# Fitting a nanobody to the helices and strand of a Dabb family protein

A site that mixes exposed hydrophobic side chains with charges of both signs poses a chemical problem: a binder must cover the nonpolar surface without stripping water from charges that it cannot pair. The target here, a Dabb family protein from Eubacteriales, presented such a site to a 124-residue nanobody.

Target sequence: MMITHVVFFKMKSEALGKTGNENAQELAEKFQKISEKIPGVISTETGHNYNREERFYDMCLNQKFESKEALEKYLVHPLHLKVREFVFQVIDHRIVVDYEFH

Starting nanobody: QVQLVESGGGLVQAGGSLTLSCVASGRTYSIKIMGWFRQAPGKEREFVAAIIRNSGATNYADSVKGRFTISRDDAKNTVYLQMNSLKPEETAVYYCAAIAGRRGGLEDNDEFYWGQGTQVTVSS

The two are predicted to dock like this:
Amino acid sequence: MMITHVVFFKMKSEALGKTGNENAQELAEKFQKISEKIPGVISTETGHNYNREERFYDMCLNQKFESKEALEKYLVHPLHLKVREFVFQVIDHRIVVDYEFH
Amino acid sequence: QVQLVESGGGLVQAGGSLTLSCVASGRTYSIKIMGWFRQAPGKEREFVAAIIRNSGATNYADSVKGRFTISRDDAKNTVYLQMNSLKPEETAVYYCAAIAGRRGGLEDNDEFYWGQGTQVTVSS
Repeated sequence: MMITHVVFFKMKSEALGKTGNENAQELAEKFQKISEKIPGVISTETGHNYNREERFYDMCLNQKFESKEALEKYLVHPLHLKVREFVFQVIDHRIVVDYEFH
Repeated sequence: QVQLVESGGGLVQAGGSLTLSCVASGRTYSIKIMGWFRQAPGKEREFVAAIIRNSGATNYADSVKGRFTISRDDAKNTVYLQMNSLKPEETAVYYCAAIAGRRGGLEDNDEFYWGQGTQVTVSS
């Protein structure tokens, strides 16, 4: 069973001397880069919300994995852990959905 | 919210072995990932090994694969790093790390927690 991993991020308005939009762009680029290097990642899509109301989330990460085991290996991969340190500095909060598919 | 205490560091001859331990306390139920990093003088902290608490899935730095083993004892909230065939270049302060979630609503906003480190010295 393949896995879809979906994350919605609400960015801090400013962090690390950059705006939330700048950090969201950098975060999306970081996810794309590590996905090319980590085995078991089928696809990685990022999207920035064109609706900019305060109550809306700022960006979406949608990733597909070959299996639950592939997702777990990704979560502890050193490249992903480094991106997660950046996440902690630049986001306000996130929500996650993981589900199986064929 | 999570405290980490390392032990087991010390002086060892090249080719020798050591076992490091890290005991977690506090809000340990929120821990998702535990692992080990190391930092040699004048260098950046580097990843060594990590383990997912629920599944036991592991990952290792390429430089230590086959020689180091991370394991856990969930009943004691402890992770171990068995280090075999140690090399002088592995002299460093070894840090335990944990990624733990915050409780609050439906959001999952993890934090990194670090121990104070334990010195490992590998002599020729």

All structures and outcomes were computational predictions, not laboratory measurements. Numbering runs sequentially along each chain and follows no antibody scheme. Target residues are identified as such, and all others belong to the binder.

In the starting model, Ile33 of CDR1, framework Phe47 and several CDR2 residues met a helical surface around target Val76. CDR3 reached target Arg84, Glu85 and Phe88 on a helix, and target His93, Arg94 and Ile95 on a strand. Each candidate was made from, and compared with, the best design so far, called the baseline.

## 1. Ile33→Pro/Ser55→Thr

Predicted binding under Ile33→Pro/Ser55→Thr was impaired. Ile33 had rested against target Leu75 and Val76, and Ser55 had hydrogen-bonded to target Glu72, but the candidate could not be placed reliably. Proline may have reduced the hydrophobic cover or strained the backbone, though neither swap was tested alone.

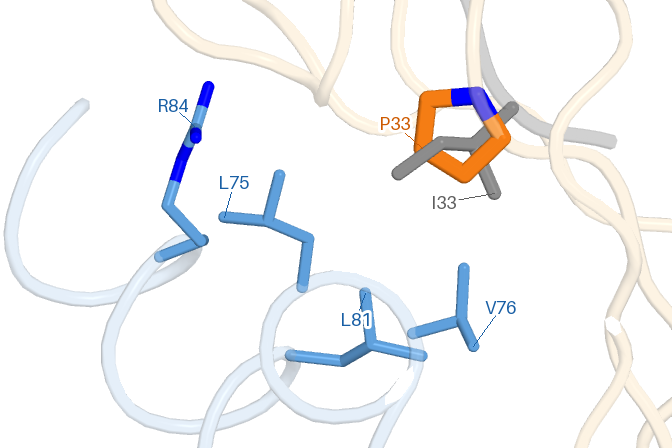
Ile33→Pro near target Leu75, Val76, Leu81 and Arg84, with the old side chain gray, the new one orange and target residues blue. In every panel, a dashed line is a polar contact in that particular model; some don't hold up in repeat predictions, and the text doesn't count them.

## 2. Thr58→Val

Against the baseline, Thr58→Val likely tied on predicted binding. Thr58 in CDR2 had only grazed target Lys73 and Val76, and the similarly sized valine still brushed that lysine. A backbone hydrogen bond between Asp108 and target Arg94 disappeared without evident cost. The swap was not retained.

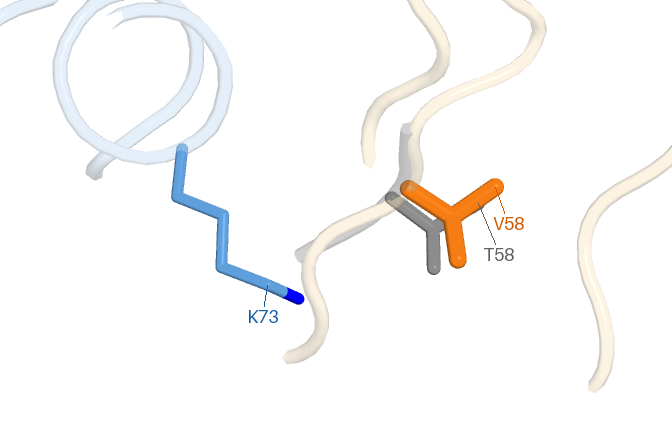
Thr58→Val beside target Lys73.

## 3. Ile99→Asn

Ile99→Asn pushed predicted binding downward. Ile99 in CDR3 had lain against target Arg84, whereas asparagine left the complex without a dependable arrangement. Arginine carries its charge on a hydrocarbon stem, which probably suited a nonpolar neighbour better than an amide.

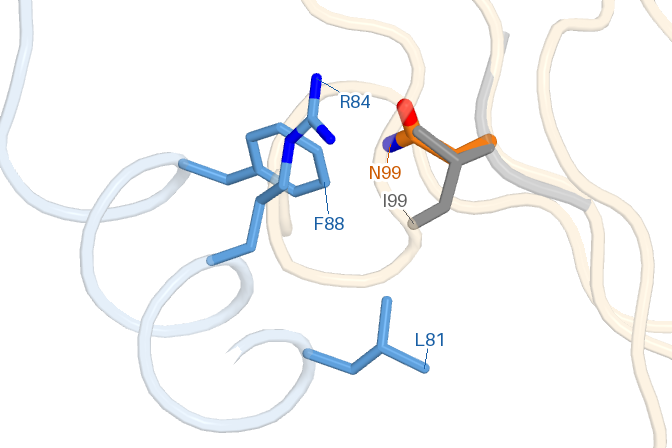
Ile99→Asn, overlaid on the earlier design's pose, with target Leu81, Arg84 and Phe88.

## 4. Tyr29→Asp/Glu111→Tyr

In the Tyr29→Asp/Glu111→Tyr candidate, modelled recognition of the target was poorer than in the baseline. Tyr29 had made no lasting target contact, and Glu111 had only skimmed target Phe88, yet the binder's position became uncertain. These sparse contacts did not explain the loss.

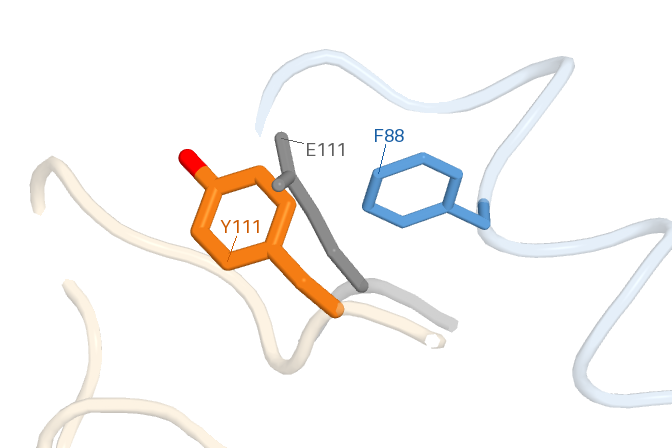
Glu111→Tyr beside target Phe88.

## 5. Leu106→Pro

The Leu106→Pro mutant was expected to bind about as well as the baseline. Leucine had lightly touched target Ile95, and proline made no persistent contact, suggesting that this CDR3 side chain contributed little. The baseline stayed unchanged.

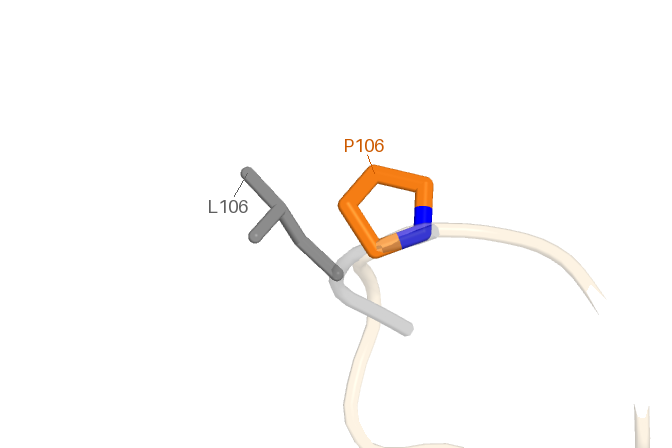
Leu106→Pro, with no target residue near enough to be drawn.

## 6. Asn59→His/Asp108→Val/Asn109→Met

In computed binding, Asn59→His/Asp108→Val/Asn109→Met underperformed the baseline. Asn59 had leaned on target Val76, Asp108 had held target Arg94 through a salt bridge and a backbone hydrogen bond, and Asn109 had grazed target Asp92. No trustworthy pose emerged, and the loss could not be assigned to any one swap.

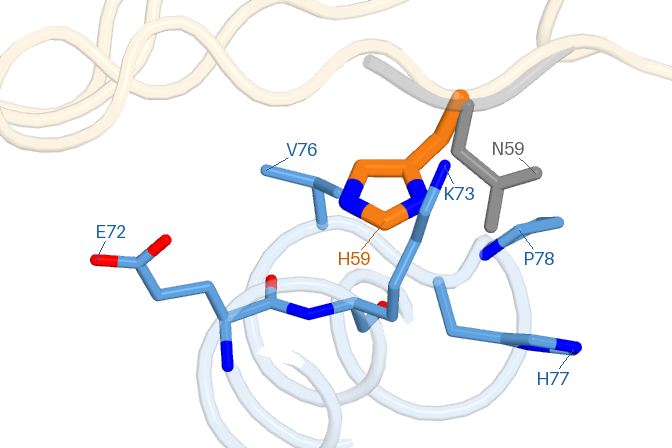
Asn59→His, overlaid on the earlier design's pose, with target Lys73, Val76 and His77.

## 7. Ile33→Met/Ser55→Pro/Glu107→Leu

Binding under Ile33→Met/Ser55→Pro/Glu107→Leu was predicted to be impaired. Ile33 had covered target Leu75 and Val76, and Glu107 had lain along target His93 and Ile95, but the new contacts were uncertain. Proline lacks the hydroxyl with which Ser55 could bond to target Glu72, one possible cause among several.

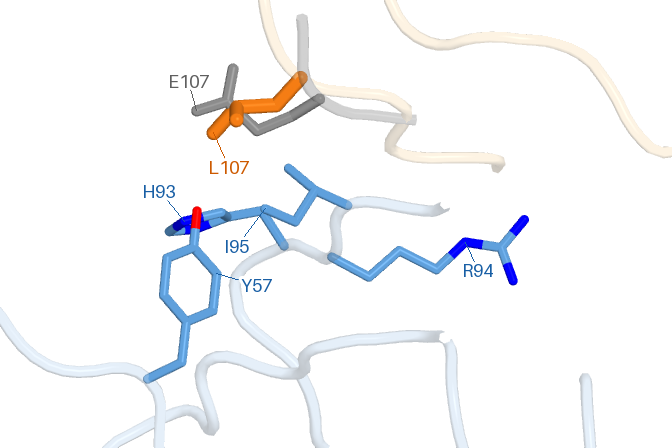
Glu107→Leu with target Tyr57, His93, Arg94 and Ile95.

## 8. Ser55→Arg

Against the baseline, Ser55→Arg was a likely tie in modelled binding. Arginine replaced the hydrogen bond to target Glu72 with packing and a salt bridge, while Asn59 gained a hydrogen bond to the backbone of target Lys73. The cost of ordering and desolvating a long, charged side chain may have cancelled these gains. Serine was kept.

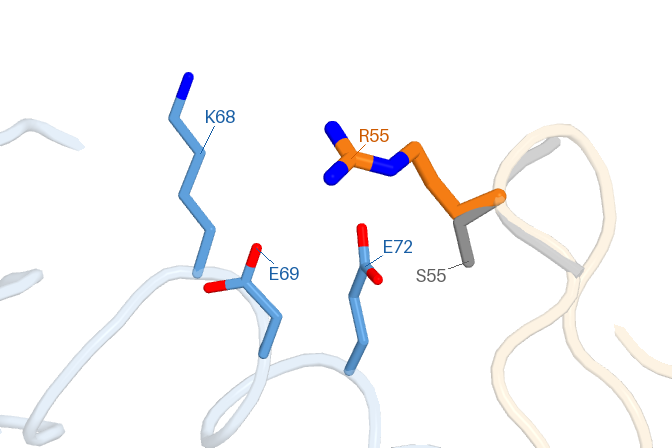
Ser55→Arg near target Lys68, Glu69 and Glu72.

## 9. Ser55→Asn/Ile99→Asn/Asp108→Pro

Ser55→Asn/Ile99→Asn/Asp108→Pro moved computed binding downward. The original residues had engaged target Glu72, Arg84 and Arg94, respectively, and their replacements could not be located with confidence. Ile99→Asn had already been unfavorable alone and may have sufficed here.

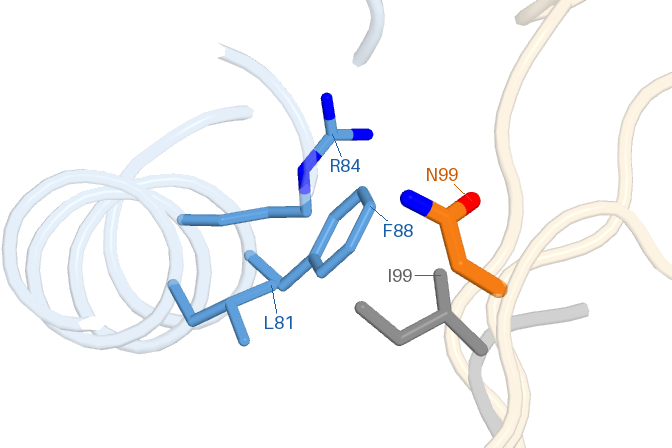
Ile99→Asn with target Leu81, Arg84 and Phe88.

## 10. Asn59→Tyr/Glu111→Asp

With Asn59→Tyr/Glu111→Asp, predicted recognition was poorer than in the baseline. Asn59 had sat against target Val76 and Glu111 at the edge of target Phe88, but the candidate had no well-defined placement. A bulky ring at position 59 may have fitted poorly, although the shorter acid could also have contributed.

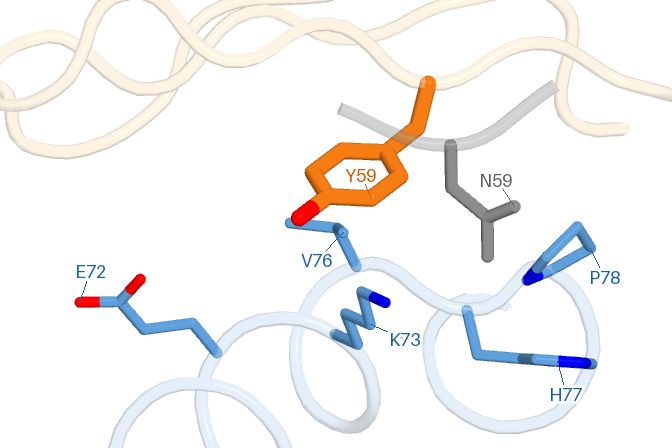
Asn59→Tyr near target Lys73, Val76, His77 and Pro78.

## 11. Ile33→Asn/Leu106→Tyr

The Ile33→Asn/Leu106→Tyr mutant was expected to bind less avidly than the baseline, and its pose was unreliable. Leu106 had scarcely reached target Ile95, whereas Ile33 had covered target Leu75 and Val76. A polar amide facing that nonpolar patch was a plausible cause, but it was not isolated.

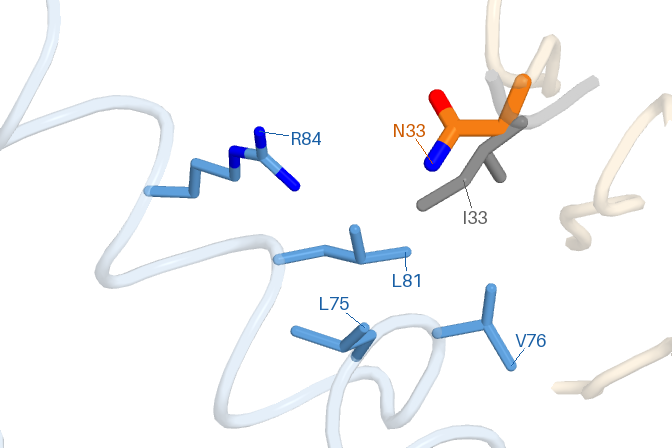
Ile33→Asn with target Leu75, Val76, Leu81 and Arg84.

## 12. Ile52→Leu/Asn59→Leu/Asp110→Leu

The modelled binding of Ile52→Leu/Asn59→Leu/Asp110→Leu fell short of the baseline's. Ile52 and Asn59 had both contacted target Val76, while Asp110 had formed salt bridges with target Arg84 and Arg94. No convincing complex remained. Removing the acid from those arginines may have been costly, though the other swaps confounded this reading.

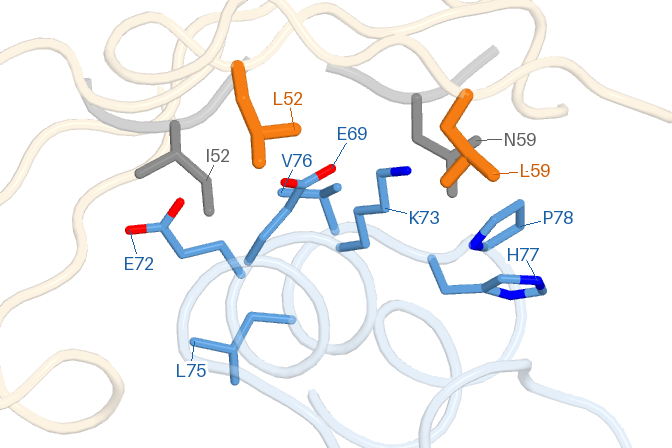
Asn59→Leu and Ile52→Leu near target Glu72, Lys73, Leu75 and Val76.

## 13. Ile99→Asp

Computed binding under Ile99→Asp was impaired. Although aspartate might have paired with target Arg84, the isoleucine's packing there gave way to an uncertain pose. Together with the asparagine result, this suggested that position 99 needed nonpolar bulk more than a complementary charge.

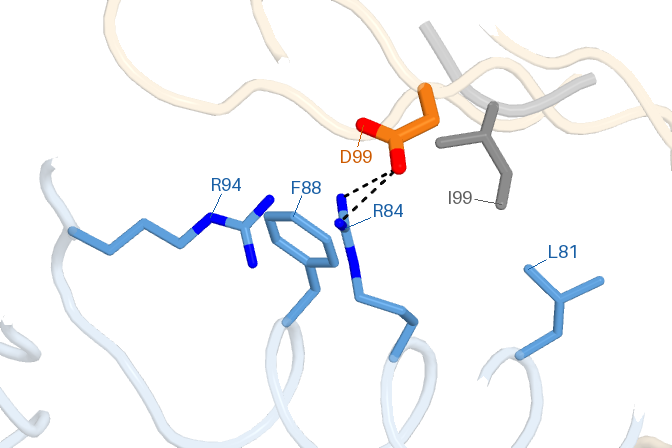
Ile99→Asp with target Leu81, Arg84, Phe88 and Arg94.

## 14. Ile52→Leu/Asp108→Val

Against the baseline, Ile52→Leu/Asp108→Val likely won on predicted binding, and by a large margin. Leu52 kept the contacts with target Glu72 and Val76 and added target Leu75. Ser55 and Ala57 settled against target Glu72, and Asn59 hydrogen-bonded to the backbone of target Lys73. Val108 gave up the aspartate's salt bridge and backbone hydrogen bond, only grazing target Arg94 and Ile95, while Glu107 lost its packing with target His93.

Closer seating of CDR2 on the helix may have outweighed the losses along the strand. Neither swap was isolated, however, and each had appeared in a losing combination. This candidate became the baseline.

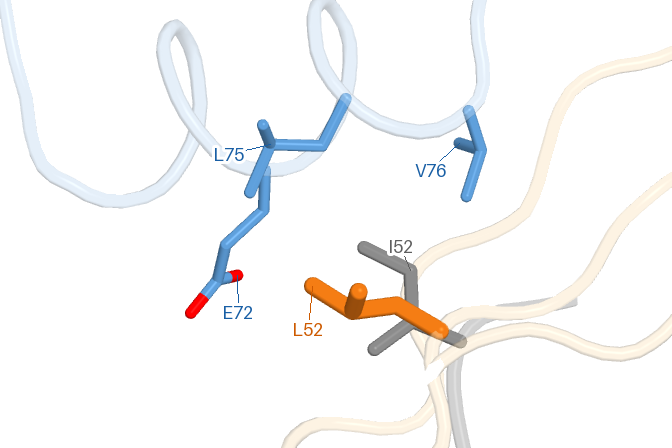
Ile52→Leu with target Glu72, Leu75 and Val76.

## 15. Glu111→Ile

Glu111→Ile pushed modelled binding downward from the new baseline. Both side chains merely brushed target Phe88, and Glu107 even gained a salt bridge with target Arg94, so the contacts left the decline unexplained. Glutamate was kept.

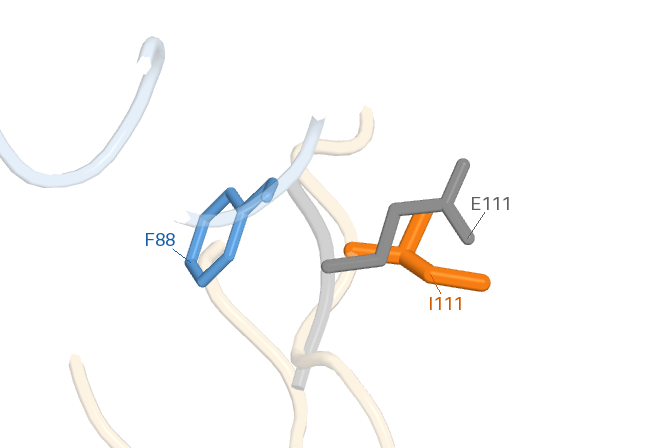
Glu111→Ile beside target Phe88.

## 16. Lys32→Glu

In the Lys32→Glu candidate, computed recognition was about equal to that of the baseline. Lys32 in CDR1 had placed a positive charge near target Arg94, whereas glutamate formed a salt bridge with target Arg84. Glu107 regained target His93, and Glu111 packed against target Phe88 as Ile99 lost that contact. These shifts may have offset one another, and the baseline stood.

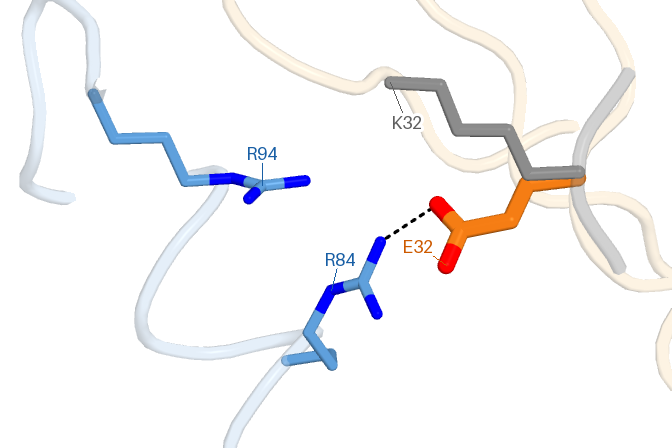
Lys32→Glu with target Arg84 and Arg94.

## 17. Asn54→Ser/Leu106→Pro/Asn109→Phe

The Asn54→Ser/Leu106→Pro/Asn109→Phe mutant was expected to bind more avidly than the baseline. Asn109 had contacted target His93 and hydrogen-bonded to the backbone of target Asp92, whereas phenylalanine lay against both. Pro106 just reached target Ile95, and position 54 made no stable contact before or after. Glu107 gained packing with target His93 and Ile95, as did Val108 with target Arg94.

An aromatic ring and a stiffer loop may together have improved the fit to the strand, though their separate effects were unknown. All three swaps were carried forward.

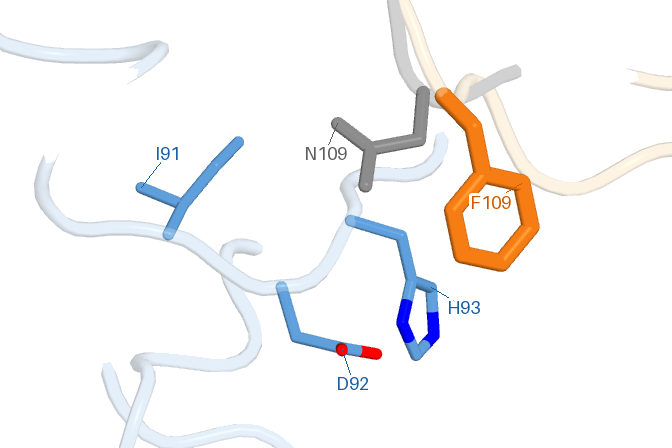
Asn109→Phe with target Ile91, Asp92 and His93.

## 18. Lys32→Glu

In predicted binding, Lys32→Glu outperformed the updated baseline. The swap again removed a like charge near target Arg94, but this time glutamate formed salt bridges with both target Arg84 and Arg94. Ile33 gained contact with target Leu81, while Ile99 lost target Phe88. The intervening swaps may have allowed this fuller pairing, which would explain why a previously neutral change now helped. It was retained.

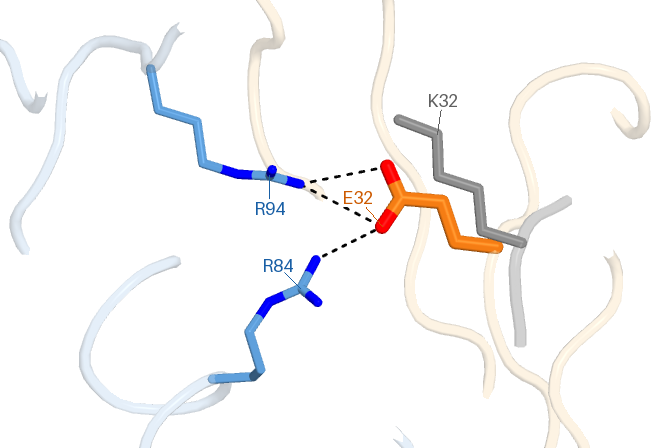
Lys32→Glu with target Arg84 and Arg94.

## The resulting design and the preferences of the site

Candidate 18 was the best overall, carrying Lys32→Glu/Ile52→Leu/Asn54→Ser/Leu106→Pro/Asp108→Val/Asn109→Phe. Its interface was modelled with confidence, and its predicted binding was far better than that of the starting nanobody.

Final sequence: QVQLVESGGGLVQAGGSLTLSCVASGRTYSIEIMGWFRQAPGKEREFVAAILRSSGATNYADSVKGRFTISRDDAKNTVYLQMNSLKPEETAVYYCAAIAGRRGGPEVFDEFYWGQGTQVTVSS

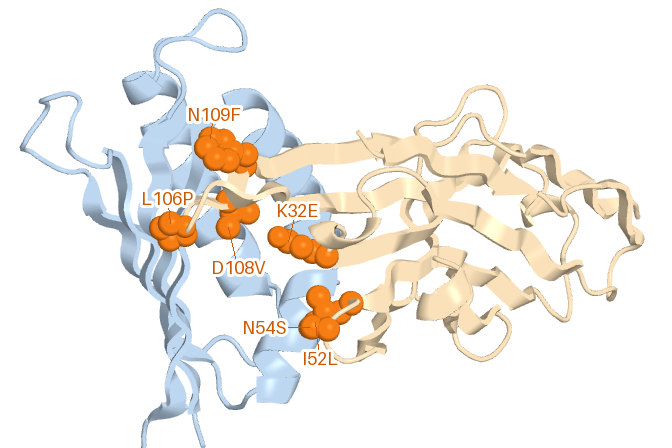
The whole final complex, with the target pale blue, the binder pale orange and side chains that differ from the start as orange spheres.

Over target Leu75, Val76, Pro78 and Leu81, the predictions favored nonpolar cover, supplied by Ile33, Phe47, Ala50 and Leu52. Small polar residues served at the rim, where Ser55 bonded to target Glu72 and Asn59 to the backbone of target Lys73. A salt bridge from position 55 brought no clear advantage.

Around target Arg84 and Arg94, the favored arrangement combined acids at positions 32 and 110 with hydrophobic packing from Ile99 and Phe112, although the benefit of Glu32 depended on the surrounding sequence. Along the target strand, it relied on packing by Glu107, Val108 and Phe109 and a backbone hydrogen bond from Val108, with no need for an acid at position 108.

The predictions most directly disfavored short polar or acidic side chains at position 99 and isoleucine at position 111. Every candidate that replaced Ile33, Asn59 or Asp110 also fared worse, though always alongside other swaps, so the predictions more tentatively favored leaving those residues in place.